The target is a bacterial enoyl-CoA hydratase.

Target sequence: MSTAVESVFYVGRSETFRKVITEGEAVMYAGLVGDTTTPPTGTGLAEAAAFRLQVNPLLMAGIIGGLLNTHLPGAGAQCLNIQCEFLAPILAGDVIETSVELIELNEEKHLATFRADCYNQNHHQVLTAQAVMLMPH

Starting minibinder sequence: MSMIEFLERYLRWFESLLEEFEKQGLTNTPEYKRLKRYYRAVLKIYEAQKAIEEKLEGGEGSH

Predicted complex (target, then binder):
Amino acid sequence: MSTAVESVFYVGRSETFRKVITEGEAVMYAGLVGDTTTPPTGTGLAEAAAFRLQVNPLLMAGIIGGLLNTHLPGAGAQCLNIQCEFLAPILAGDVIETSVELIELNEEKHLATFRADCYNQNHHQVLTAQAVMLMPH
Amino acid sequence: MSMIEFLERYLRWFESLLEEFEKQGLTNTPEYKRLKRYYRAVLKIYEAQKAIEEKLEGGEGSH
């Protein structure tokens, strides 16, 4: 890896992360953000068979923000905006694989745009996002 | 709604569902195991929250 030090940030640089969204995280985030809508009603086997603990998908946007701050681009960069499309439900227990890729770099303005793409364990895309980061300079 | 009230509502609801499976002898089903996982996760958070609340109350009124 003879020249990577000189080209730390370049268009196409990417990293991939894997995280289980636990049941506890789903419930705790719901409570934290006030997403405490009335629980389902009914106590029968049909309700139990149909019930899946869903994740407020904005939790995943927050996780992406954490990845941006700690991994790529990492410490020193500041998120200026993030735009998300929520493509499919996220359920508690899902294993989410997130790819973060640098797709645009403006060195004069110290701005970098990253795309994050999230897939569940069944290879269905659940979220796509773009974030503009103010890079350290 | 408080975080504790939110957790209690879900705990009561999961307990009712789990009890129905147990009454019918269906505890070796994927549905029961999934609901049990949900229940344990919520219970763990609830107990942690209650423990913090009890420490704060006990520390203020003991003497």

All structures and binding outcomes described here are computed predictions, and none has been measured in an experiment.

## Candidate 1: F21→L, L35→Q, R37→L

The first candidate combines F21→L in the binder's first helix with L35→Q and R37→L in its second. F21 rests against target L45 and A48, L35 also meets target A48, and R37 forms a salt bridge with target E23. Predicted affinity falls relative to the starting design. The candidate has no reliable modelled placement; lost nonpolar contact and the lost charge pair are both plausible causes.

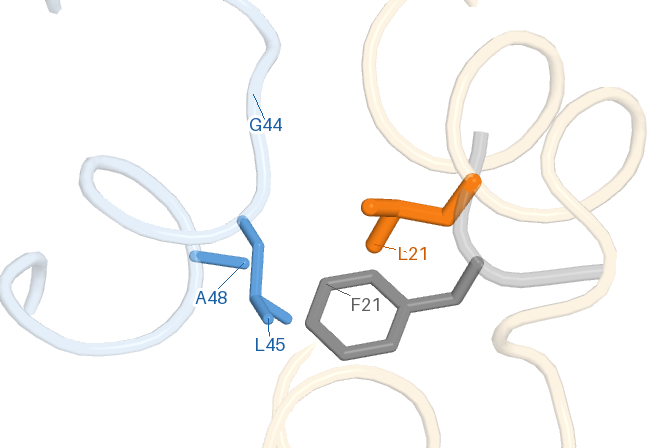
F21→L beside target G44, L45 and A48, with the old side chain in gray, the new one in orange and target residues in blue. Here and below, any dashes link polar atoms that lie close in one sampled model; the text counts only contacts that most of the models share.

## Candidate 2: W13→E, L35→A, Y38→E

Here the edits are W13→E, L35→A and Y38→E. W13 hydrogen-bonds to the backbone of target P40 and G42 and lies against P40 and F51, while L35 touches target A48. Y38 contacts target E23, F51, R52 and L53, with a hydrogen bond to the L53 backbone. The candidate comes out far behind the starting design in the prediction. Its contacts are uncertain, but carboxylates are probably poor substitutes for rings that cover nonpolar surface. No single edit can be blamed.

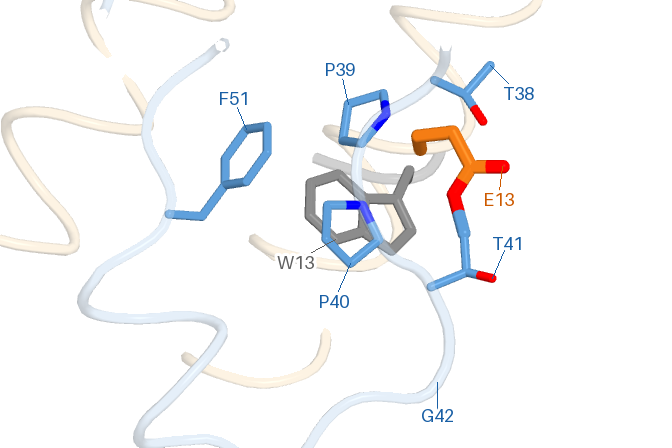
W13→E with target T38, P39, P40, T41, G42 and F51.

## Candidate 3: F14→H

F14→H changes a first-helix residue that leans on target F51. Predicted affinity decreases. No dependable bound arrangement emerges, though the smaller, more polar histidine is likely a poorer partner for the target's phenyl ring.

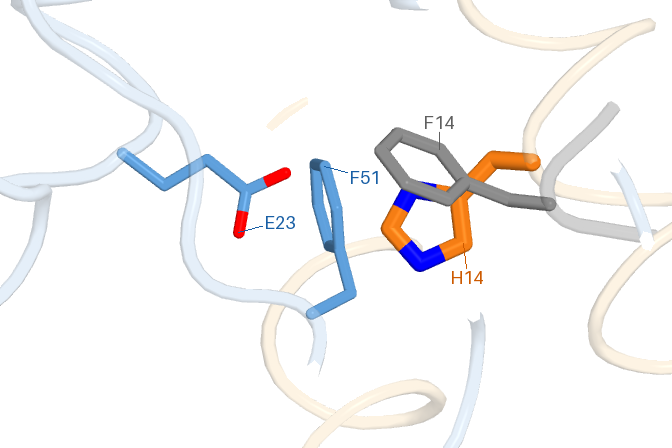
F14→H near target E23 and F51.

## Candidate 4: S16→K

S16→K lengthens a first-helix side chain that only grazes target T43. Predicted affinity is about unchanged, and the starting design stays. The lysine makes fuller contact with T43, which apparently adds little.

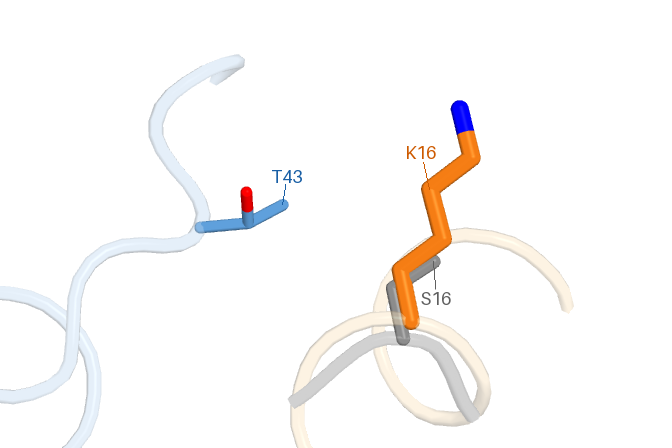
S16→K beside target T43.

## Candidate 5: R37→Y

R37→Y replaces the arginine paired with target E23. Predicted affinity falls sharply, and the binder cannot be placed with confidence. A neutral tyrosine cannot keep the salt bridge, a likely source of the loss. Candidate 1 also gives up that bridge and suffers less, so the bulky ring may carry its own cost.

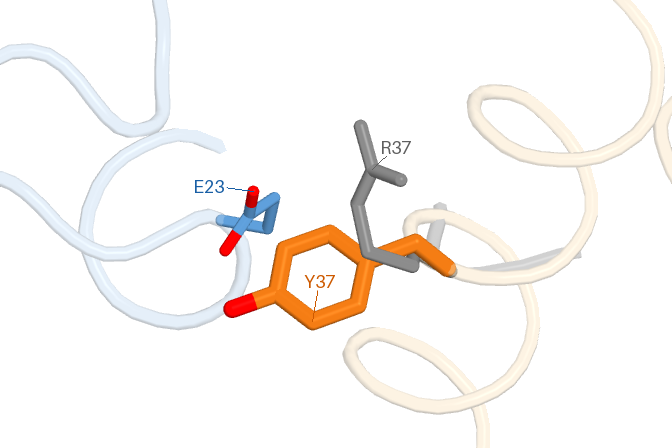
R37→Y beside target E23.

## Candidate 6: R34→D

R34→D reverses a charge on the second helix. R34 hydrogen-bonds to the backbone of target A49 and F51 and lies against target R52, despite their like charges. The candidate comes out far behind in the prediction, with no trustworthy pose. Aspartate might attract R52, but it is short and cannot donate hydrogen bonds to backbone carbonyls. Arginine's reach and bonding seem to outweigh the repulsion.

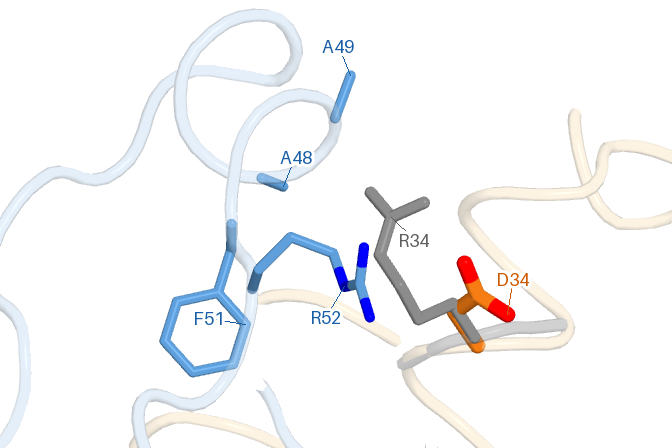
R34→D with target A48, A49, F51 and R52.

## Candidate 7: R9→A, Y10→W, I45→L

This candidate joins R9→A and Y10→W in the first helix with I45→L in the second. R9 touches target T38 and P39, Y10 touches target P39, and I45 meets target G24 and M28. Predicted affinity rises, making this the best design so far.

W10 spreads across target T38, P39, P40 and F51 and hydrogen-bonds to the T37 backbone. A9 retains target P39, and binder L45 meets target V27 and M28. The broad indole's fit against the proline-containing loop is an appealing explanation, but the edits are not tested separately. All three are carried forward.

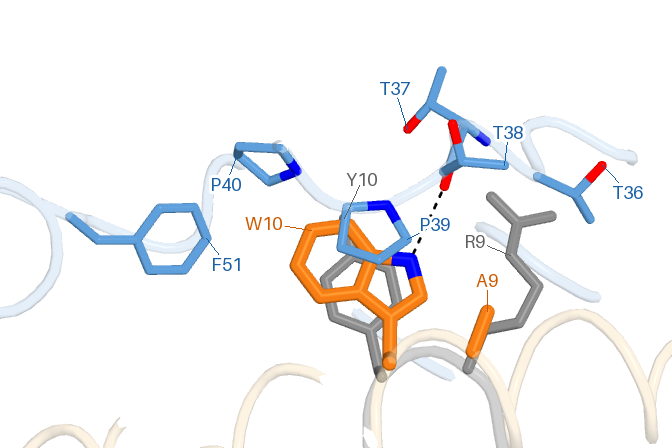
Y10→W and R9→A with target T36, T37, T38, P39, P40 and F51.

## Candidate 8: F21→T, R34→Q, L35→N

F21→T, R34→Q and L35→N introduce neutral polar side chains. F21 contacts target L45 and A48, and L35 shares A48. R34 bonds to the backbone of target A49 and rests on target R52. Against the best design so far, predicted affinity decreases greatly. The new contacts cannot be assigned reliably. Less nonpolar cover for the target helix bearing L45 and A48 could contribute, as could the loss of arginine's reach.

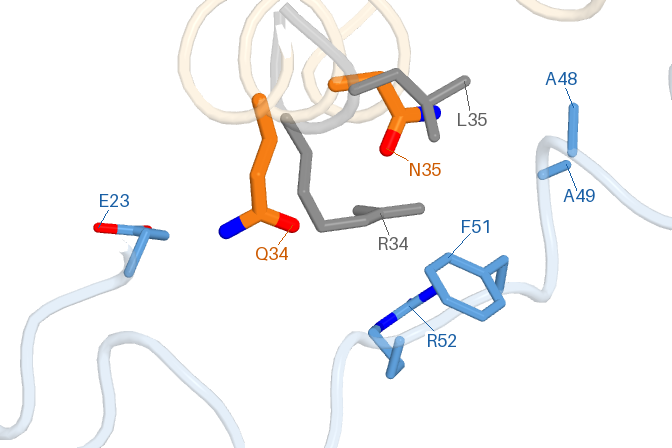
R34→Q and L35→N, laid onto the earlier design's pose, with target E23, A48, A49, F51 and R52.

## Candidate 9: L17→V

L17→V shortens a first-helix residue that touches target T43 and A48. The candidate comes out ahead in the prediction, and the edit is kept. Valine holds the same partners; elsewhere, binder F6 gains contact with target G31 and binder F21 loses target A48. A smaller side chain may let the helix settle differently, but the contacts do not clearly explain the gain.

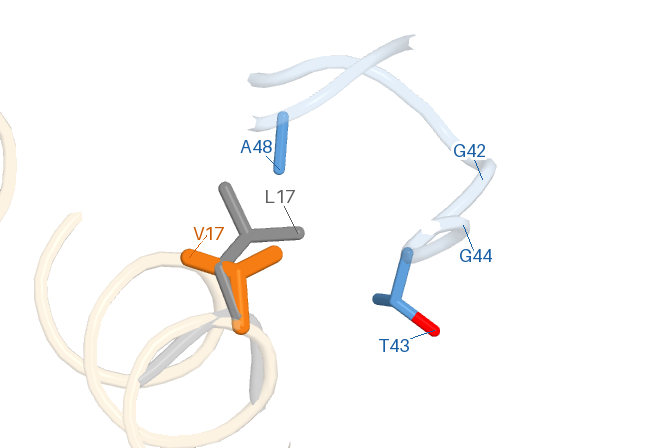
L17→V with target G42, T43, G44 and A48.

## Candidate 10: W13→D

W13→D replaces the indole that now contacts target P39, P40, A48 and F51 and bonds to the backbone of P40 and G42. Predicted affinity falls steeply. Aspartate touches target P40 and T41 and hydrogen-bonds to T41, including its backbone. Other contacts shift: binder M3 and W10 gain partners, while F6 and A9 lose some. The new polar bonds apparently cannot make up for the large ring.

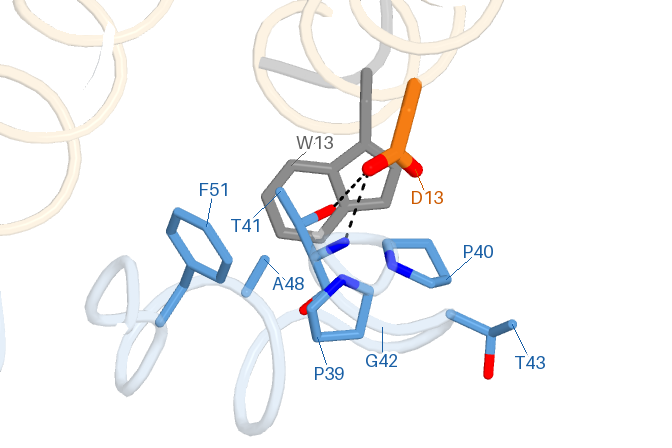
W13→D with target P39 through T43, A48 and F51.

## Candidate 11: F6→R

F6→R alters a first-helix residue lying against target A30, G31 and T36. Predicted affinity increases, and this becomes the best design so far. Arginine hydrogen-bonds to target T36 and runs along T37 and T38. Binder M3 and L7 also gain contact with T36, and W10 bonds to its backbone, although R34 loses a bond to the backbone of target F51. A long polar side chain seems to suit this threonine-rich loop.

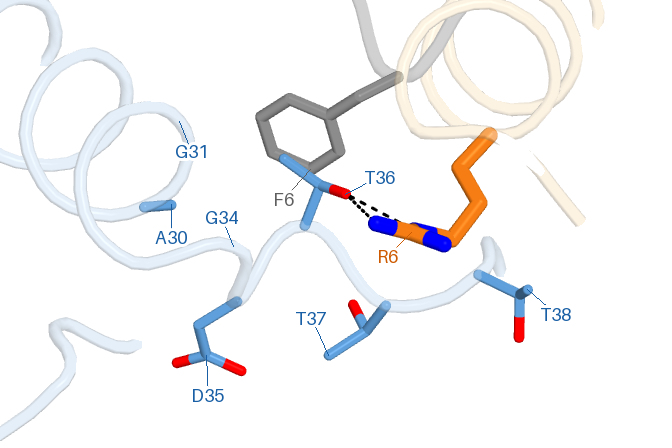
F6→R with target A30, G31 and G34 through T38.

## Candidate 12: M3→E, S16→K, A48→I

The binder receives M3→E, S16→K and A48→I together. M3 touches target G31 and T36, S16 brushes target T43, and binder A48, in the second helix, has no consistent partner. The candidate comes out about level in the prediction and is not retained. E3 hydrogen-bonds to target T36, K16 reaches target T43, and I48 meets target M28. These additions may be worth little, or may be offset by losing the G31 contact.

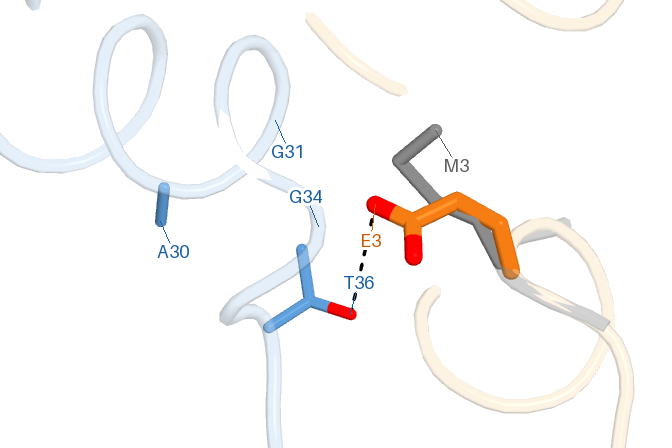
M3→E with target A30, G31, G34 and T36.

## Candidate 13: Q24→E

Q24→E adds a charge at the end of the first helix, where glutamine makes only glancing contact with target L45. Predicted affinity holds roughly steady, and Q24 stays. Glutamate sits more fully against that leucine, but a charged group probably gains little from a hydrocarbon neighbour.

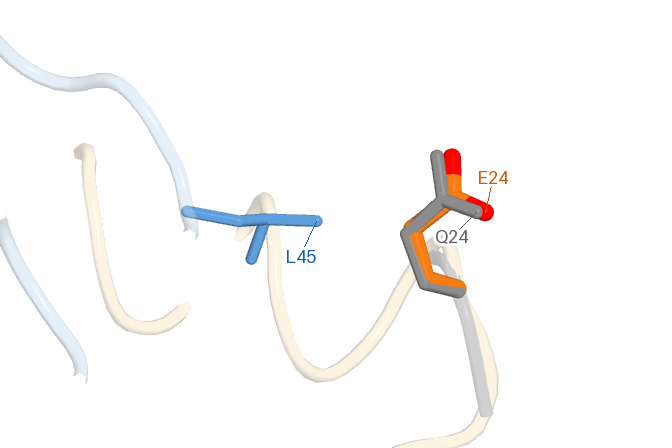
Q24→E beside target L45.

## Candidate 14: E31→F

E31→F puts a ring early in the second helix, where glutamate touches target A49. The candidate comes out behind in the prediction. Phenylalanine finds only the same partner, while binder Y38 gains target A92 and binder A41 loses target E23. The bulk may nudge the helix, though the contacts give no clear cause.

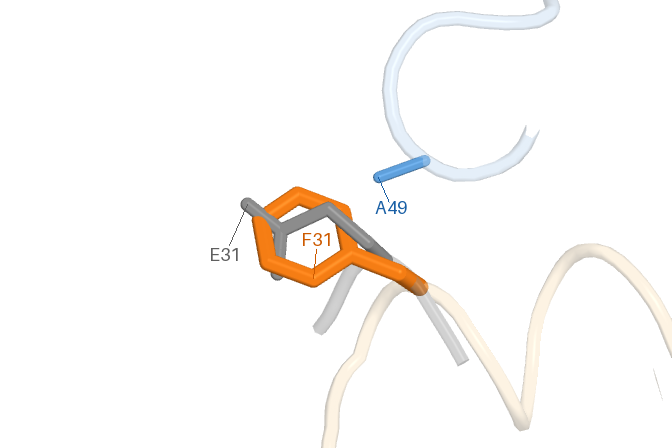
E31→F beside target A49.

## Candidate 15: Y38→Q

Y38→Q replaces the ring that lies among target E23, F51, R52 and L53 and bonds to the L53 backbone. Predicted affinity decreases. Glutamine keeps that bond and the E23 and L53 contacts but loses F51 and R52, while binder R34 regains its bond to the F51 backbone. Since the hydrogen bond to L53 survives, the tyrosine's aromatic surface probably matters in itself.

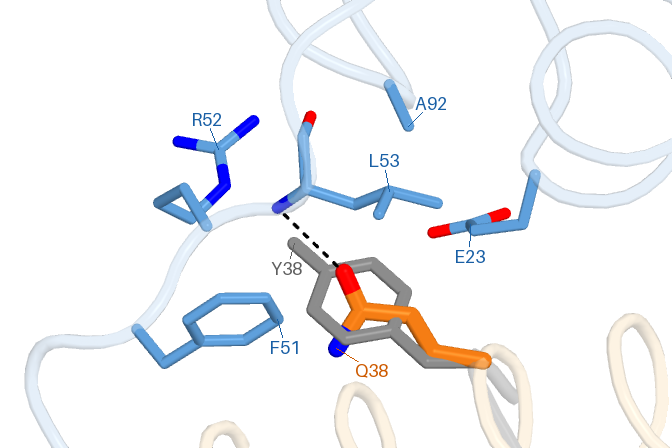
Y38→Q with target E23, F51, R52, L53 and A92.

## Candidate 16: R6→Q

R6→Q removes the charge from the residue that bonds to target T36 and touches T37 and T38. Predicted affinity is essentially the same, so R6 remains. Glutamine preserves the T36 bond and the T37 contact. This suggests that the earlier gain over phenylalanine owes more to hydrogen bonding than to positive charge.

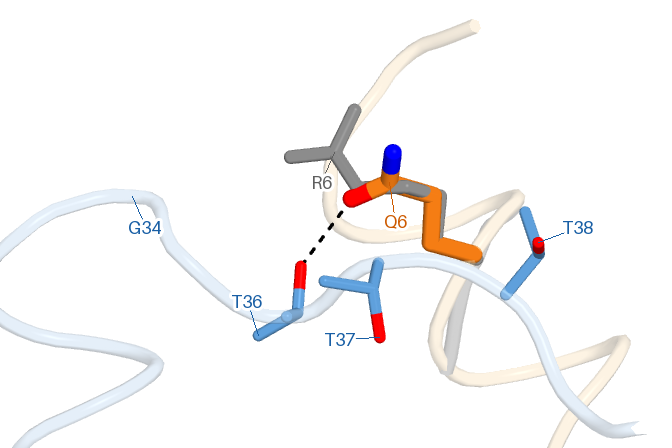
R6→Q with target G34, T36, T37 and T38.

## Candidate 17: F14→Y, L35→S, A41→K

F14→Y, L35→S and A41→K make three nonpolar positions more polar. F14 meets target F51, L35 meets target A48, and A41, on the second helix, sits against target E23 and V27. The candidate comes out far behind in the prediction, and its position on the target is unresolved. Lysine could pair with E23 but may not fit where alanine does. A buried hydroxyl or the missing leucine could equally be responsible.

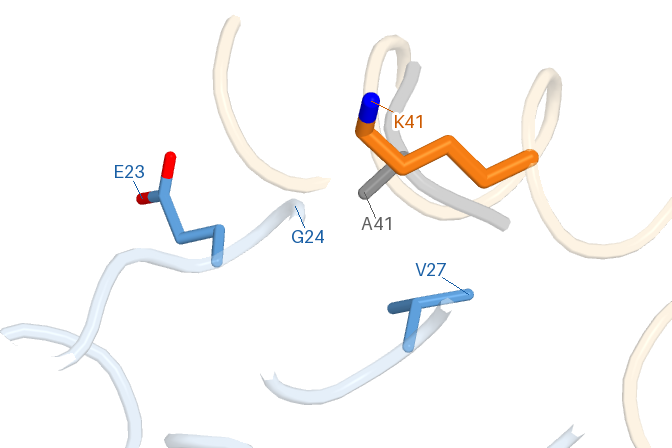
A41→K with target E23, G24 and V27.

## Candidate 18: F21→Q

F21→Q swaps an amide for the ring now resting on target L45 and A49. Predicted affinity falls by a wide margin. Glutamine keeps target L45 but loses A49; binder Y38 gains target A92, and binder A41 loses target E23. This nonpolar patch appears to need a large hydrophobic partner.

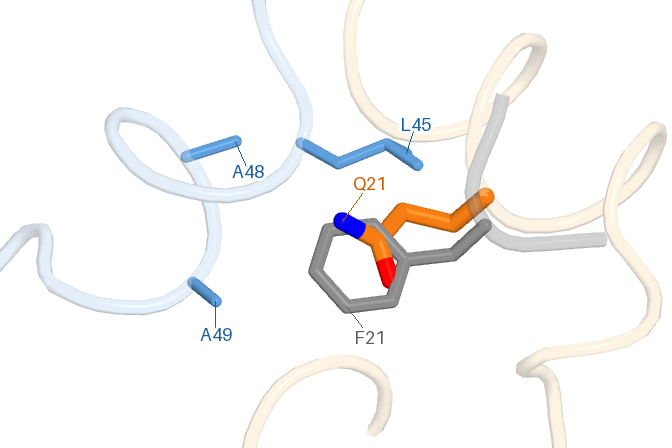
F21→Q with target L45, A48 and A49.

## The resulting design

The best design overall is candidate 11, which carries F6→R, R9→A, Y10→W, L17→V and I45→L. It comes out far ahead of the starting design in the prediction, and its interface is modelled with confidence.

Final sequence: MSMIERLEAWLRWFESVLEEFEKQGLTNTPEYKRLKRYYRAVLKLYEAQKAIEEKLEGGEGSH

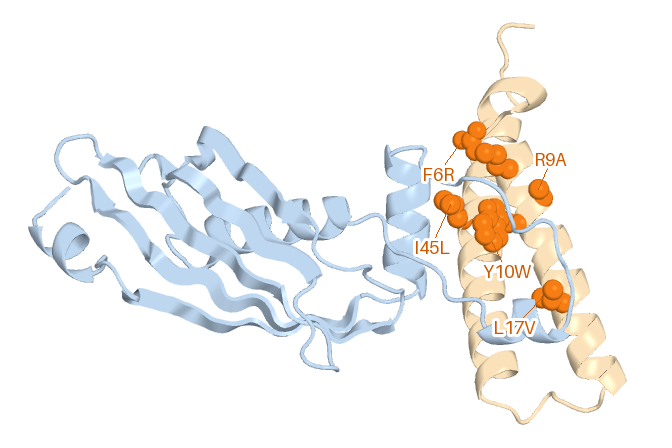
The whole final complex, with the target in pale blue, the binder in pale orange and side chains that differ from the start as orange spheres.

## What this target wants from a binder

The predictions favor aromatic side chains gathered around target F51 and the loop containing P39 and P40. Binder W13, F14 and Y38 each outperform a smaller polar replacement tested alone. W10 joins the same cluster, although its benefit is seen only together with A9 and binder L45. Along the target's T43 to A49 stretch, the predictions favor a large hydrophobe at binder position 21 and valine over leucine at 17. Binder L35 may help there too, but it is never changed alone.

Among polar residues, the predictions favor binder R34 reaching the backbone of target A49, R37 pairing with target E23, and arginine or glutamine at position 6 bonding to target T36.

The changes to avoid, by the same predictions, are trading the rings at binder positions 13, 14, 21 and 38 for smaller polar groups, placing aspartate at 34, and putting a ring at 31 or 37. The edits tried at binder positions 3, 16, 24 and 48 leave predicted affinity about where it is, so an added contact does not by itself make a better design.